# Fitting a minibinder to an Arenibacter DUF4019 protein

The binder covers a surface of the Arenibacter DUF4019 domain-containing protein that includes a strand edge, helices rich in aromatic side chains, and a proline-rich loop.

Target sequence: MKKSMYKYLVFLVFTGLLSCKSDPKNEKVENVQSEATVSNELKQEVIQDAKGWLGLIYDQDYSQSWDNAASLFQRAVTKEQWTQQLSGIVPPLGEVISRDVISSEYQTTLPGAPDGEYIVIQFKTSFENKNESIETVTQMKDGDQWKVSGYFIK

Starting binder, 68 residues: SEEFLERLVDDEDSGFFPVDDESMDRAARAAKELFERGDEASYRAIERIMELLPKPARRRIYDYIKRD

Predicted starting complex, target first:
Amino acid sequence: MKKSMYKYLVFLVFTGLLSCKSDPKNEKVENVQSEATVSNELKQEVIQDAKGWLGLIYDQDYSQSWDNAASLFQRAVTKEQWTQQLSGIVPPLGEVISRDVISSEYQTTLPGAPDGEYIVIQFKTSFENKNESIETVTQMKDGDQWKVSGYFIK
Amino acid sequence: SEEFLERLVDDEDSGFFPVDDESMDRAARAAKELFERGDEASYRAIERIMELLPKPARRRIYDYIKRD
Repeated sequence: MKKSMYKYLVFLVFTGLLSCKSDPKNEKVENVQSEATVSNELKQEVIQDAKGWLGLIYDQDYSQSWDNAASLFQRAVTKEQWTQQLSGIVPPLGEVISRDVISSEYQTTLPGAPDGEYIVIQFKTSFENKNESIETVTQMKDGDQWKVSGYFIK
Repeated sequence: SEEFLERLVDDEDSGFFPVDDESMDRAARAAKELFERGDEASYRAIERIMELLPKPARRRIYDYIKRD
């Protein structure tokens, strides 16, 4: 059975990366599971917020999408850089034909990001000029509000 | 296998995901340890790490795994 210490070691390699910051050193209290859940109602609210945010982008309101992003995002890229980047990416795609939620995952550790509270949302999106793209919208709790901290499309 | 890693990195993407260097270093070390174990559960764990990252970050992890 792989559920013994071996299973914890594998899973802890991911969650163990959390413990370098302000992660509690109380792993004997399996706080990972009891703290890592959010309601489906919150997930649905955050999904709708992500769709609204994408609406700004695909209506070419790039400046507003930056204004509404999390402070982590805003510190990492200027509004000018973000606007310029999107102006090269978005118009060639054409109009959005469909956008369907594939997944939404609450996480307190996210590879590549500081520890915090995240809801990572993936959409299957078709554009006029590109079919079956995957959009990944990462939202973080920024103060008392959920705001986008990352976006990429493949 | 090496083909496994290449498939995880090949997809093109566009966008922006601010990376935290300390978190990326930890993710890269974890992914390398998982790759060296080589069992199926370890490979699925690598896939989960990579799935949520854009190509530049996935490439950074790939390059780390490939280093001696």

Every structure and binding outcome here is computed from a model, not measured. Each design is built from and compared with the reference, the best binder so far, and its edits carry forward only if it improves on that reference. All edits are to the binder.

## The helices and the central strand

Design 1 edits Ala30 and Asp39, neither in steady contact with the target. Does binding get worse or better with Ala30Met/Asp39Trp?

Prediction: Worse, most likely. Trp39 grazes target Leu9, the binder shifts, and its Ser23 loses a hydrogen bond to target Gly112. The added bulk seems to gain little packing.

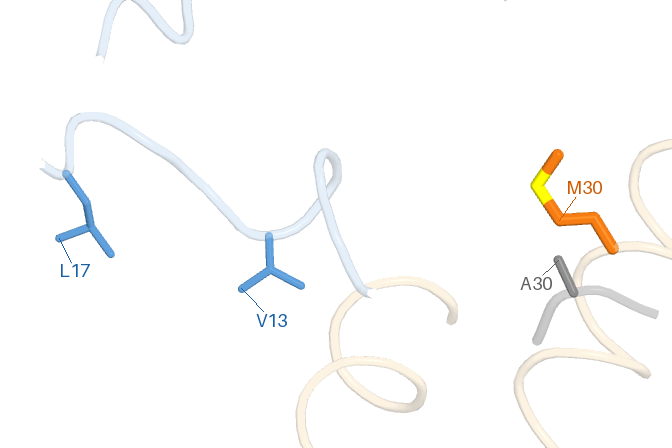
Ala30Met near target Val13 and Leu17, with the old side chain gray, the new one orange and target residues blue. Dashes in these pictures mark polar contacts in a single prediction; only those that persist from model to model count as bonds in the text.

In design 2, Ser23 starts out hydrogen-bonded to the backbone of target Gly112 and Ala113, and Ile49 against target Phe14 and Pro111. Does Ser23Leu/Ile49Asp disrupt association?

Prediction: Yes, association is disrupted. In a shifted pose, Leu23 rests on the target loop without those bonds, and Asp49 only brushes target Phe11 and Thr15. Either loss could matter.

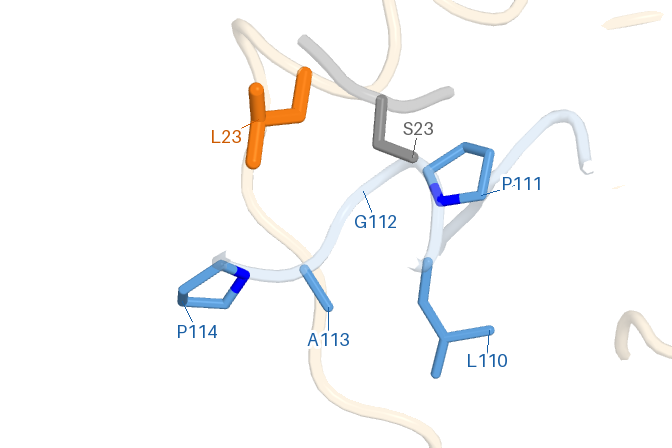
Ser23Leu beside the target loop from Leu110 to Pro114.

Design 3 edits Phe16, nestled among target Phe73, Ala76, Val77 and Trp82; Asp13, against target Phe152 and Lys154; and Arg37, without steady contact. Does Asp13Glu/Phe16Gly/Arg37Glu compromise recognition?

Prediction: Yes, severely. No reliable complex emerges. Emptying the aromatic pocket is the likeliest cause, though that edit is not isolated.

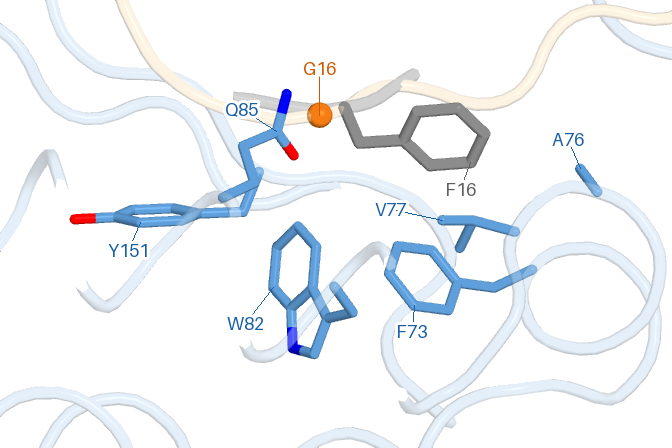
Phe16Gly among target Phe73, Ala76, Val77 and Trp82.

Design 4 changes only Phe17, which lies against target Leu110 and Thr138. Does Phe17Asp hurt binding?

Prediction: Yes, it hurts badly. The binder has no dependable placement, probably because a charge is costly to bury on this largely nonpolar patch.

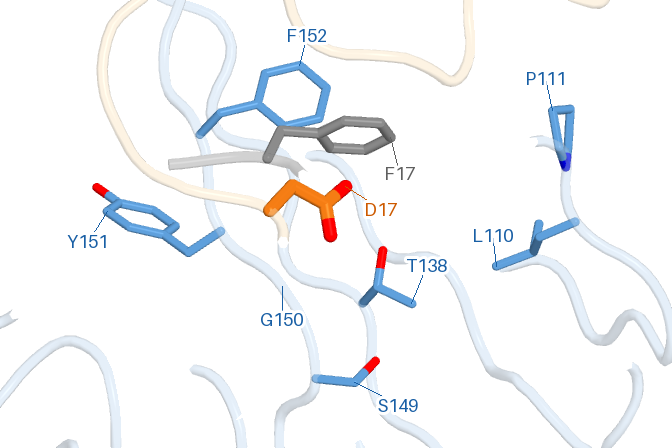
Phe17Asp near target Leu110, Thr138 and Phe152.

Design 5 edits Ala27, which grazes target Pro111, and Asp39, which has no steady partner. True or false: Ala27Met/Asp39Trp strengthens binding.

Prediction: False; binding gets far weaker. The pose is uncertain. Methionine may crowd the target loop, but Trp39, shared with design 1, may also contribute.

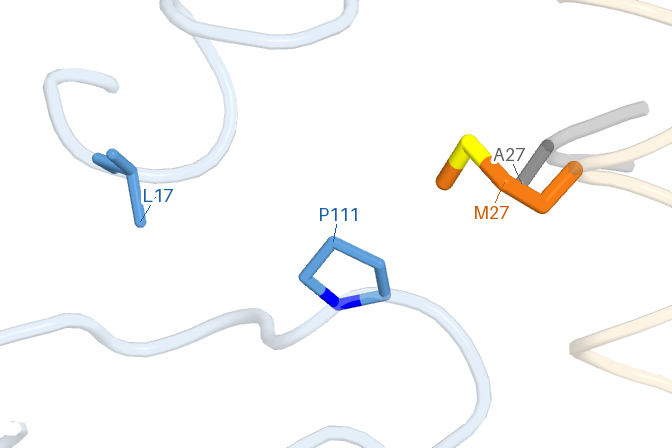
Ala27Met near target Leu17 and Pro111.

## The strand and its flanking loops

Design 6 edits Asp20, which bonds backbone to backbone with target Gly112 and touches Ala113 and Pro114, plus Leu34 and Leu53, which meet target Phe14 and Pro111 respectively. Is binding worse or better with Asp20Phe/Leu34Ser/Leu53Asn?

Prediction: Far worse, most likely. No convincing pose remains. Replacing two leucines with polar residues could weaken both the interface and the binder's fold.

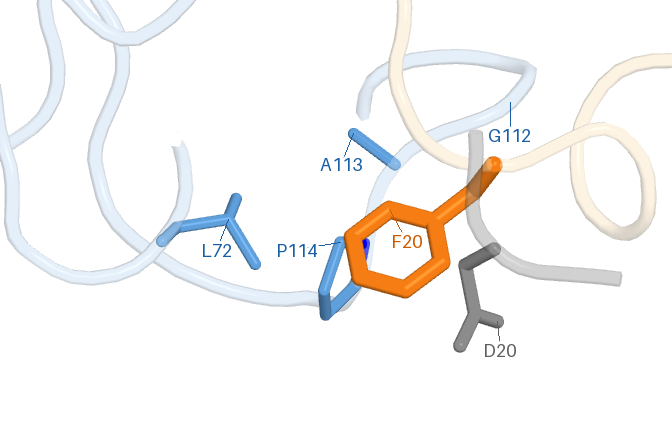
Asp20Phe, overlaid on the earlier pose, near target Gly112, Ala113 and Pro114.

Design 7 changes Gly15, whose backbone hydrogen-bonds to target Gln85. Does Gly15Ala disrupt association?

Prediction: Yes, greatly. Ala15 meets target Phe152 and the binder shifts, losing the Gln85 bond and the bond from its Ser23 to target Gly112. Even a methyl group appears too large here.

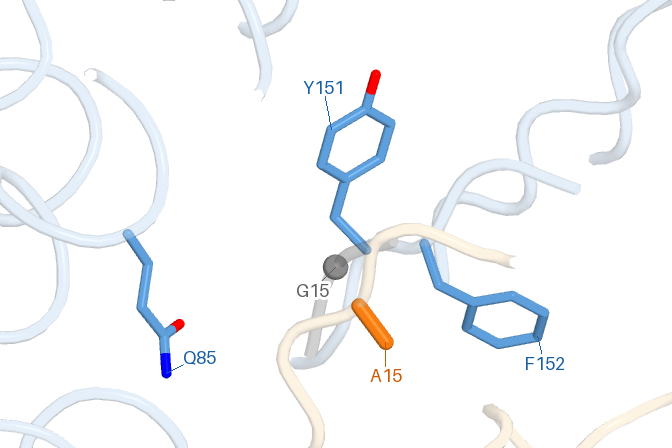
Gly15Ala beside target Gln85, Tyr151 and Phe152.

Design 8 changes Val19, in light contact with target Gly112. Does Val19Leu compromise recognition?

Prediction: No, recognition improves, and this becomes the reference. The pose shifts, but Leu19 still only skims Gly112, so the contacts do not explain the gain.

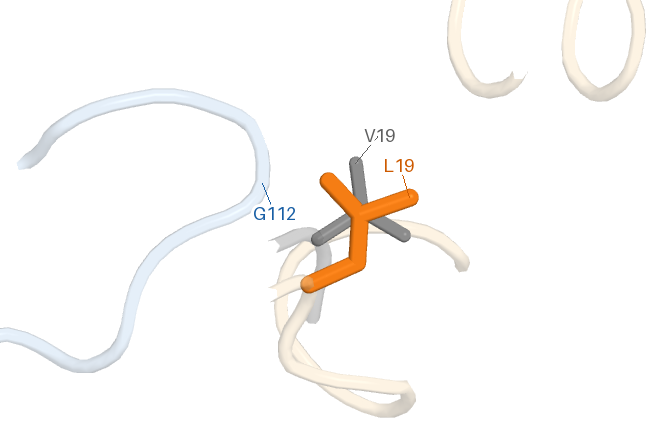
Val19Leu beside target Gly112.

Design 9 edits Leu52 and Leu53, resting on target Leu110 and Pro111 respectively, and Ala41, without steady contact. Does Ala41Leu/Leu52Phe/Leu53Glu hurt binding?

Prediction: Yes, it hurts greatly. The binder cannot be placed reliably. A bulky ring and a new charge may both suit this nonpolar loop poorly.

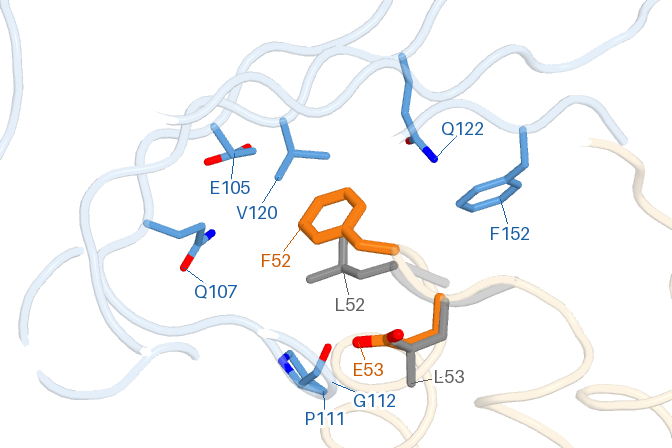
Leu52Phe/Leu53Glu near target Pro111, Val120 and Phe152.

Design 10 edits Gly15, bonded to target Gln85, and Met24, which lies on target Gly112. True or false: Gly15Met/Met24Thr strengthens binding.

Prediction: False; binding gets much weaker. No trustworthy pose results. Crowding at position 15 would agree with design 7, although Thr24 may add to the loss.

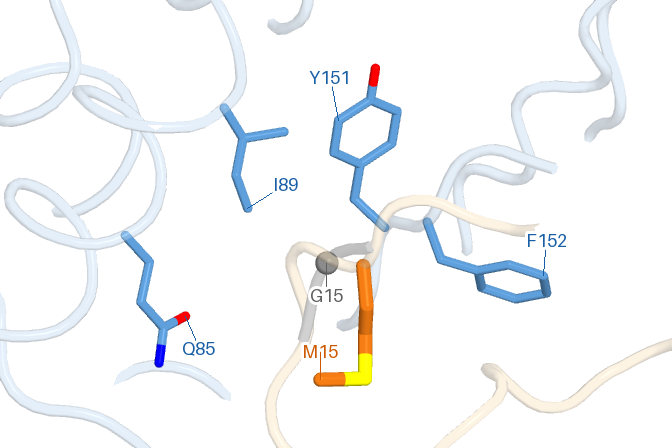
Gly15Met among target Gln85, Ile89, Tyr151 and Phe152.

Design 11 edits Asp20, lying along target Gly112 to Pro114, and Glu33, without a steady partner. Does binding get worse or better with Asp20Tyr/Glu33Arg?

Prediction: Much worse, most likely. The placement is uncertain. As in design 6, a ring at position 20 may disturb the backbone pairing, or lose aspartate's ability to cap the following helix.

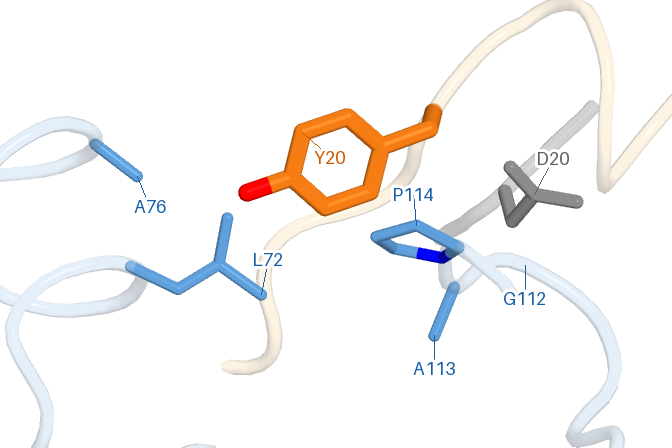
Asp20Tyr near target Leu72, Gly112, Ala113 and Pro114.

Design 12 edits helix residues Leu34 and Ala45, neither steadily touching the target in this reference. Does Leu34Tyr/Ala45Leu disrupt association?

Prediction: No, association is essentially unaffected, and the reference stays. Binder Phe17 gains contact with target Gly112, but neither new residue engages the target, which may explain the tolerance.

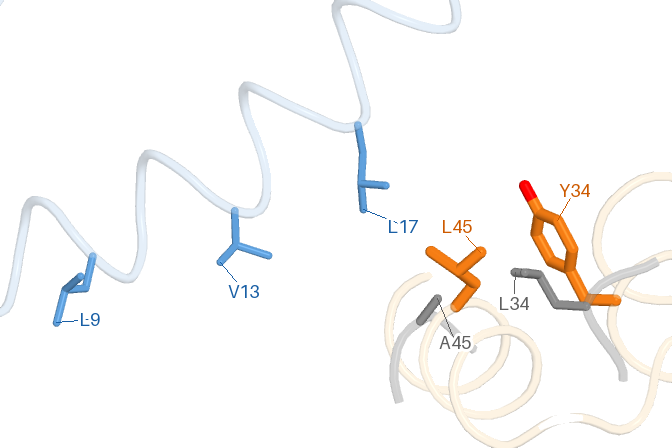
Leu34Tyr/Ala45Leu with target Leu9, Val13 and Leu17.

## The aromatic pocket and the sheet

Design 13 edits Phe16 in the aromatic pocket, Asp20 on the target loop, and Ala30, without steady contact. Does Phe16Ser/Asp20Tyr/Ala30Ile compromise recognition?

Prediction: Yes, recognition is badly compromised. No credible complex forms. Serine is probably too small and polar for the pocket, and Tyr20 is already suspect.

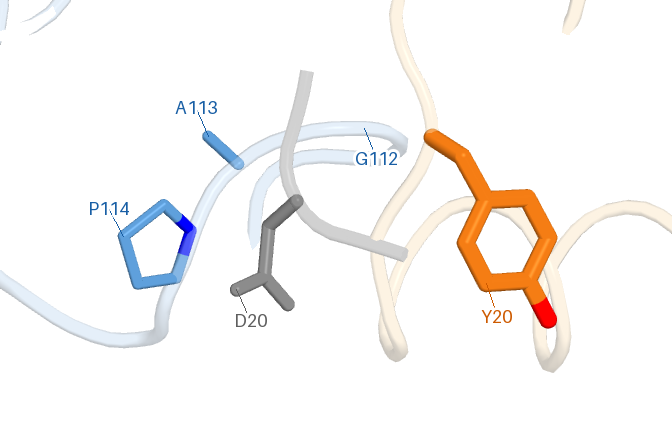
Asp20Tyr, overlaid on the earlier pose, beside target Gly112, Ala113 and Pro114.

Design 14 edits Asp13, against target Phe152 and Lys154; Phe17, against target Leu110 and Thr138; and the unengaged Ala30. Does Asp13Ser/Phe17Leu/Ala30Arg hurt binding?

Prediction: No, it helps, and all three edits enter the reference. Ser13 and Leu17 touch the target's sheet lightly, Arg30 has no steady contact, and binder Arg58 no longer sits near target Lys154. Reduced repulsion may help, while leucine, unlike aspartate, keeps position 17 nonpolar. No single edit can take the credit.

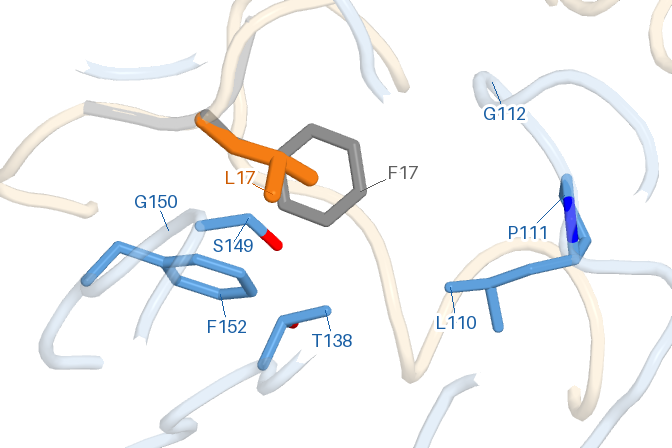
Phe17Leu near target Leu110, Thr138, Ser149, Gly150 and Phe152.

Design 15 changes only Phe16, still surrounded by target Phe73, Ala76, Val77 and Trp82. True or false: Phe16Tyr strengthens binding.

Prediction: False; binding gets far weaker. One added hydroxyl leaves no reliable pose, suggesting a snug pocket that cannot accommodate a polar tip.

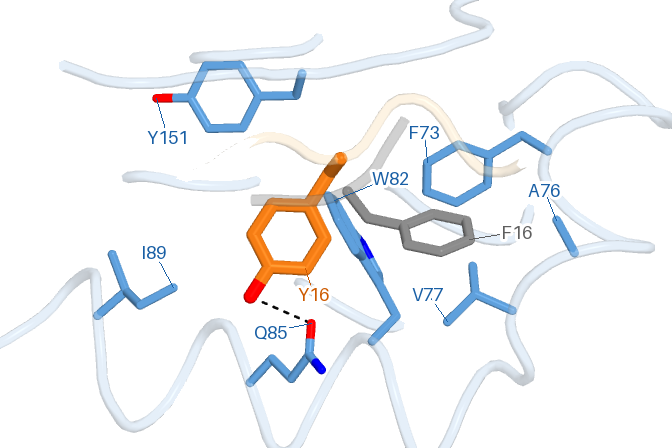
Phe16Tyr among target Phe73, Ala76, Val77 and Trp82.

Design 16 changes Glu12, which brushes target Ile153 and Lys154. Is binding worse or better with Glu12Leu?

Prediction: Far worse, most likely. The binder finds no settled position. Lost attraction to Lys154 is possible, but such light contacts do not explain so large an effect.

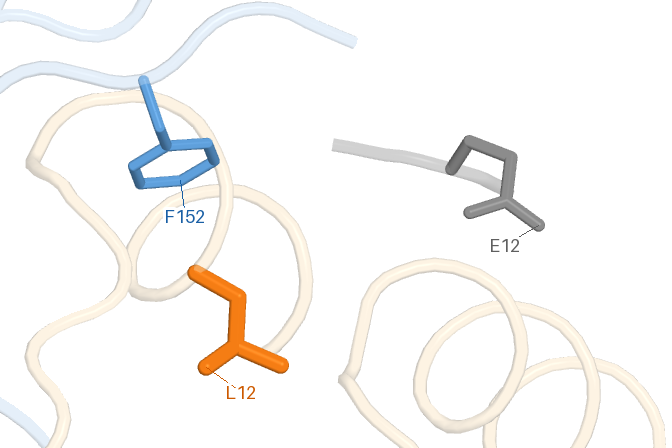
Glu12Leu, overlaid on the earlier pose, near target Phe152.

## The third helix and the target loop

Design 17 edits Leu52, now skimming target Leu110, Val120, Gln122 and Phe152, plus Glu36 and Lys66, both without steady contact. Does Glu36Arg/Leu52Gly/Lys66Ala disrupt association?

Prediction: Yes, severely. Gly52 only grazes Phe152, and the binder shifts. Its Ser23 loses hydrogen bonds to target Leu110 and Gly112, and its Leu53 leaves target Pro111. Glycine may loosen the helix end supporting these contacts.

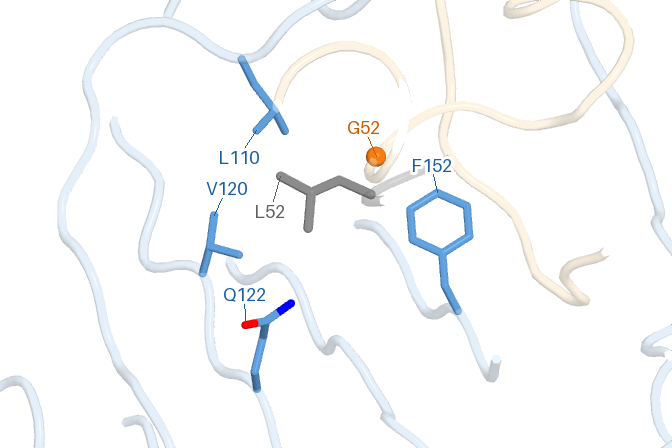
Leu52Gly near target Leu110, Val120, Gln122 and Phe152.

Design 18 edits the same lightly engaged Leu52, along with Asp10, which has no steady partner. Does Asp10Glu/Leu52Val compromise recognition?

Prediction: No, recognition improves, and both edits join the reference. Val52 settles against target Leu110 and Pro111, while Glu10 stays unengaged. A compact nonpolar side chain plausibly fits better, though its effect is not isolated.

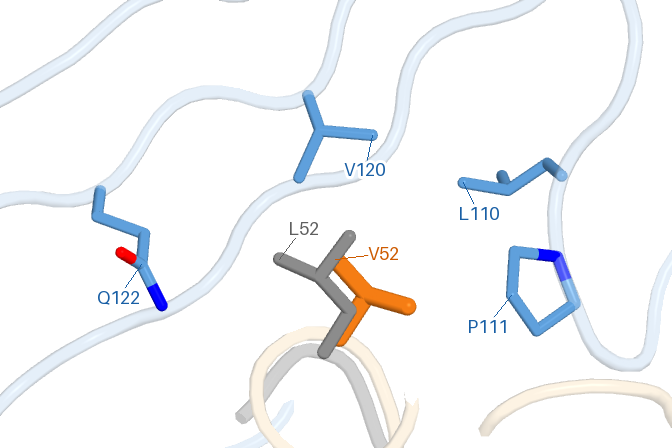
Leu52Val near target Leu110, Pro111, Val120 and Gln122.

Design 19 edits Ser14, which touches target Ile89 and pairs with the Ile153 backbone; Val52, on target Leu110 and Pro111; and Arg60, without steady contact. Does Ser14Ile/Val52Phe/Arg60Glu hurt binding?

Prediction: Yes, it hurts badly. Ile14 keeps serine's contacts and Glu60 brushes target Tyr8, but Phe52 moves to target Val120, Gln122 and Thr136. In the shifted pose, binder Pro18 leaves target Phe73, and binder Ser23 loses its bond to target Leu110. The ring, also present in design 9, may push the binder out of place.

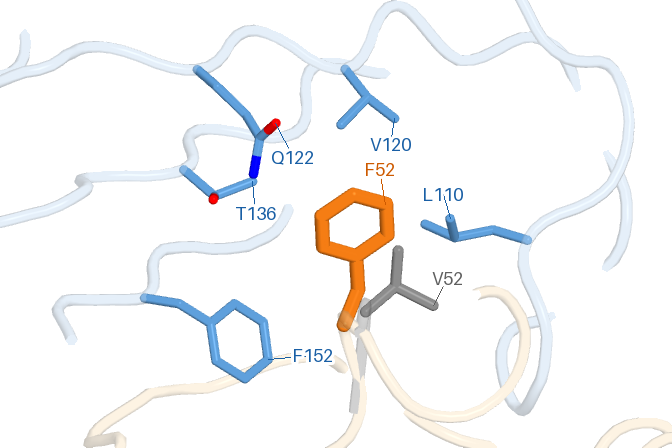
Val52Phe, with the old binder overlaid on the new pose, near target Leu110, Val120, Gln122 and Thr136.

## The whole interface

Design 18 is the best overall, with far better predicted binding than the start. It carries Asp10Glu/Asp13Ser/Phe17Leu/Val19Leu/Ala30Arg/Leu52Val.

Final binder: SEEFLERLVEDESSGFLPLDDESMDRAARRAKELFERGDEASYRAIERIMEVLPKPARRRIYDYIKRD

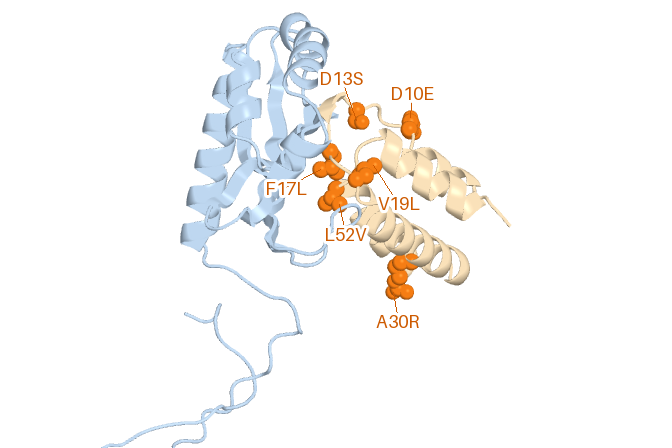
The final complex, with the target pale blue, the binder pale orange and side chains that differ from the start as orange spheres.

The predictions favor a short binder strand whose Ser14 and Phe16 pair with the backbone of target Ile153 and Tyr151. They favor glycine at 15, phenylalanine at 16 to fill the aromatic pocket, and a nonpolar residue at 17. Binder Pro18 covers target Phe73 and Ala76, and leucine is preferred to valine at 19.

Along the target loop from Leu110 to Asp115, the best model uses hydrogen bonds from binder Asp20 and Ser23, a salt bridge from Arg26, and nonpolar packing from Met24, Ile49, Val52 and Leu53. Nearby, binder Pro54 rests on target Phe152.

The single-edit predictions argue against a side chain at 15, a hydroxyl on the ring at 16, a negative charge at 17 and leucine in place of Glu12. Less certainly, the combined edits argue against aromatic rings at 20 or 52, glycine at 52, and polar residues at 49 or 53.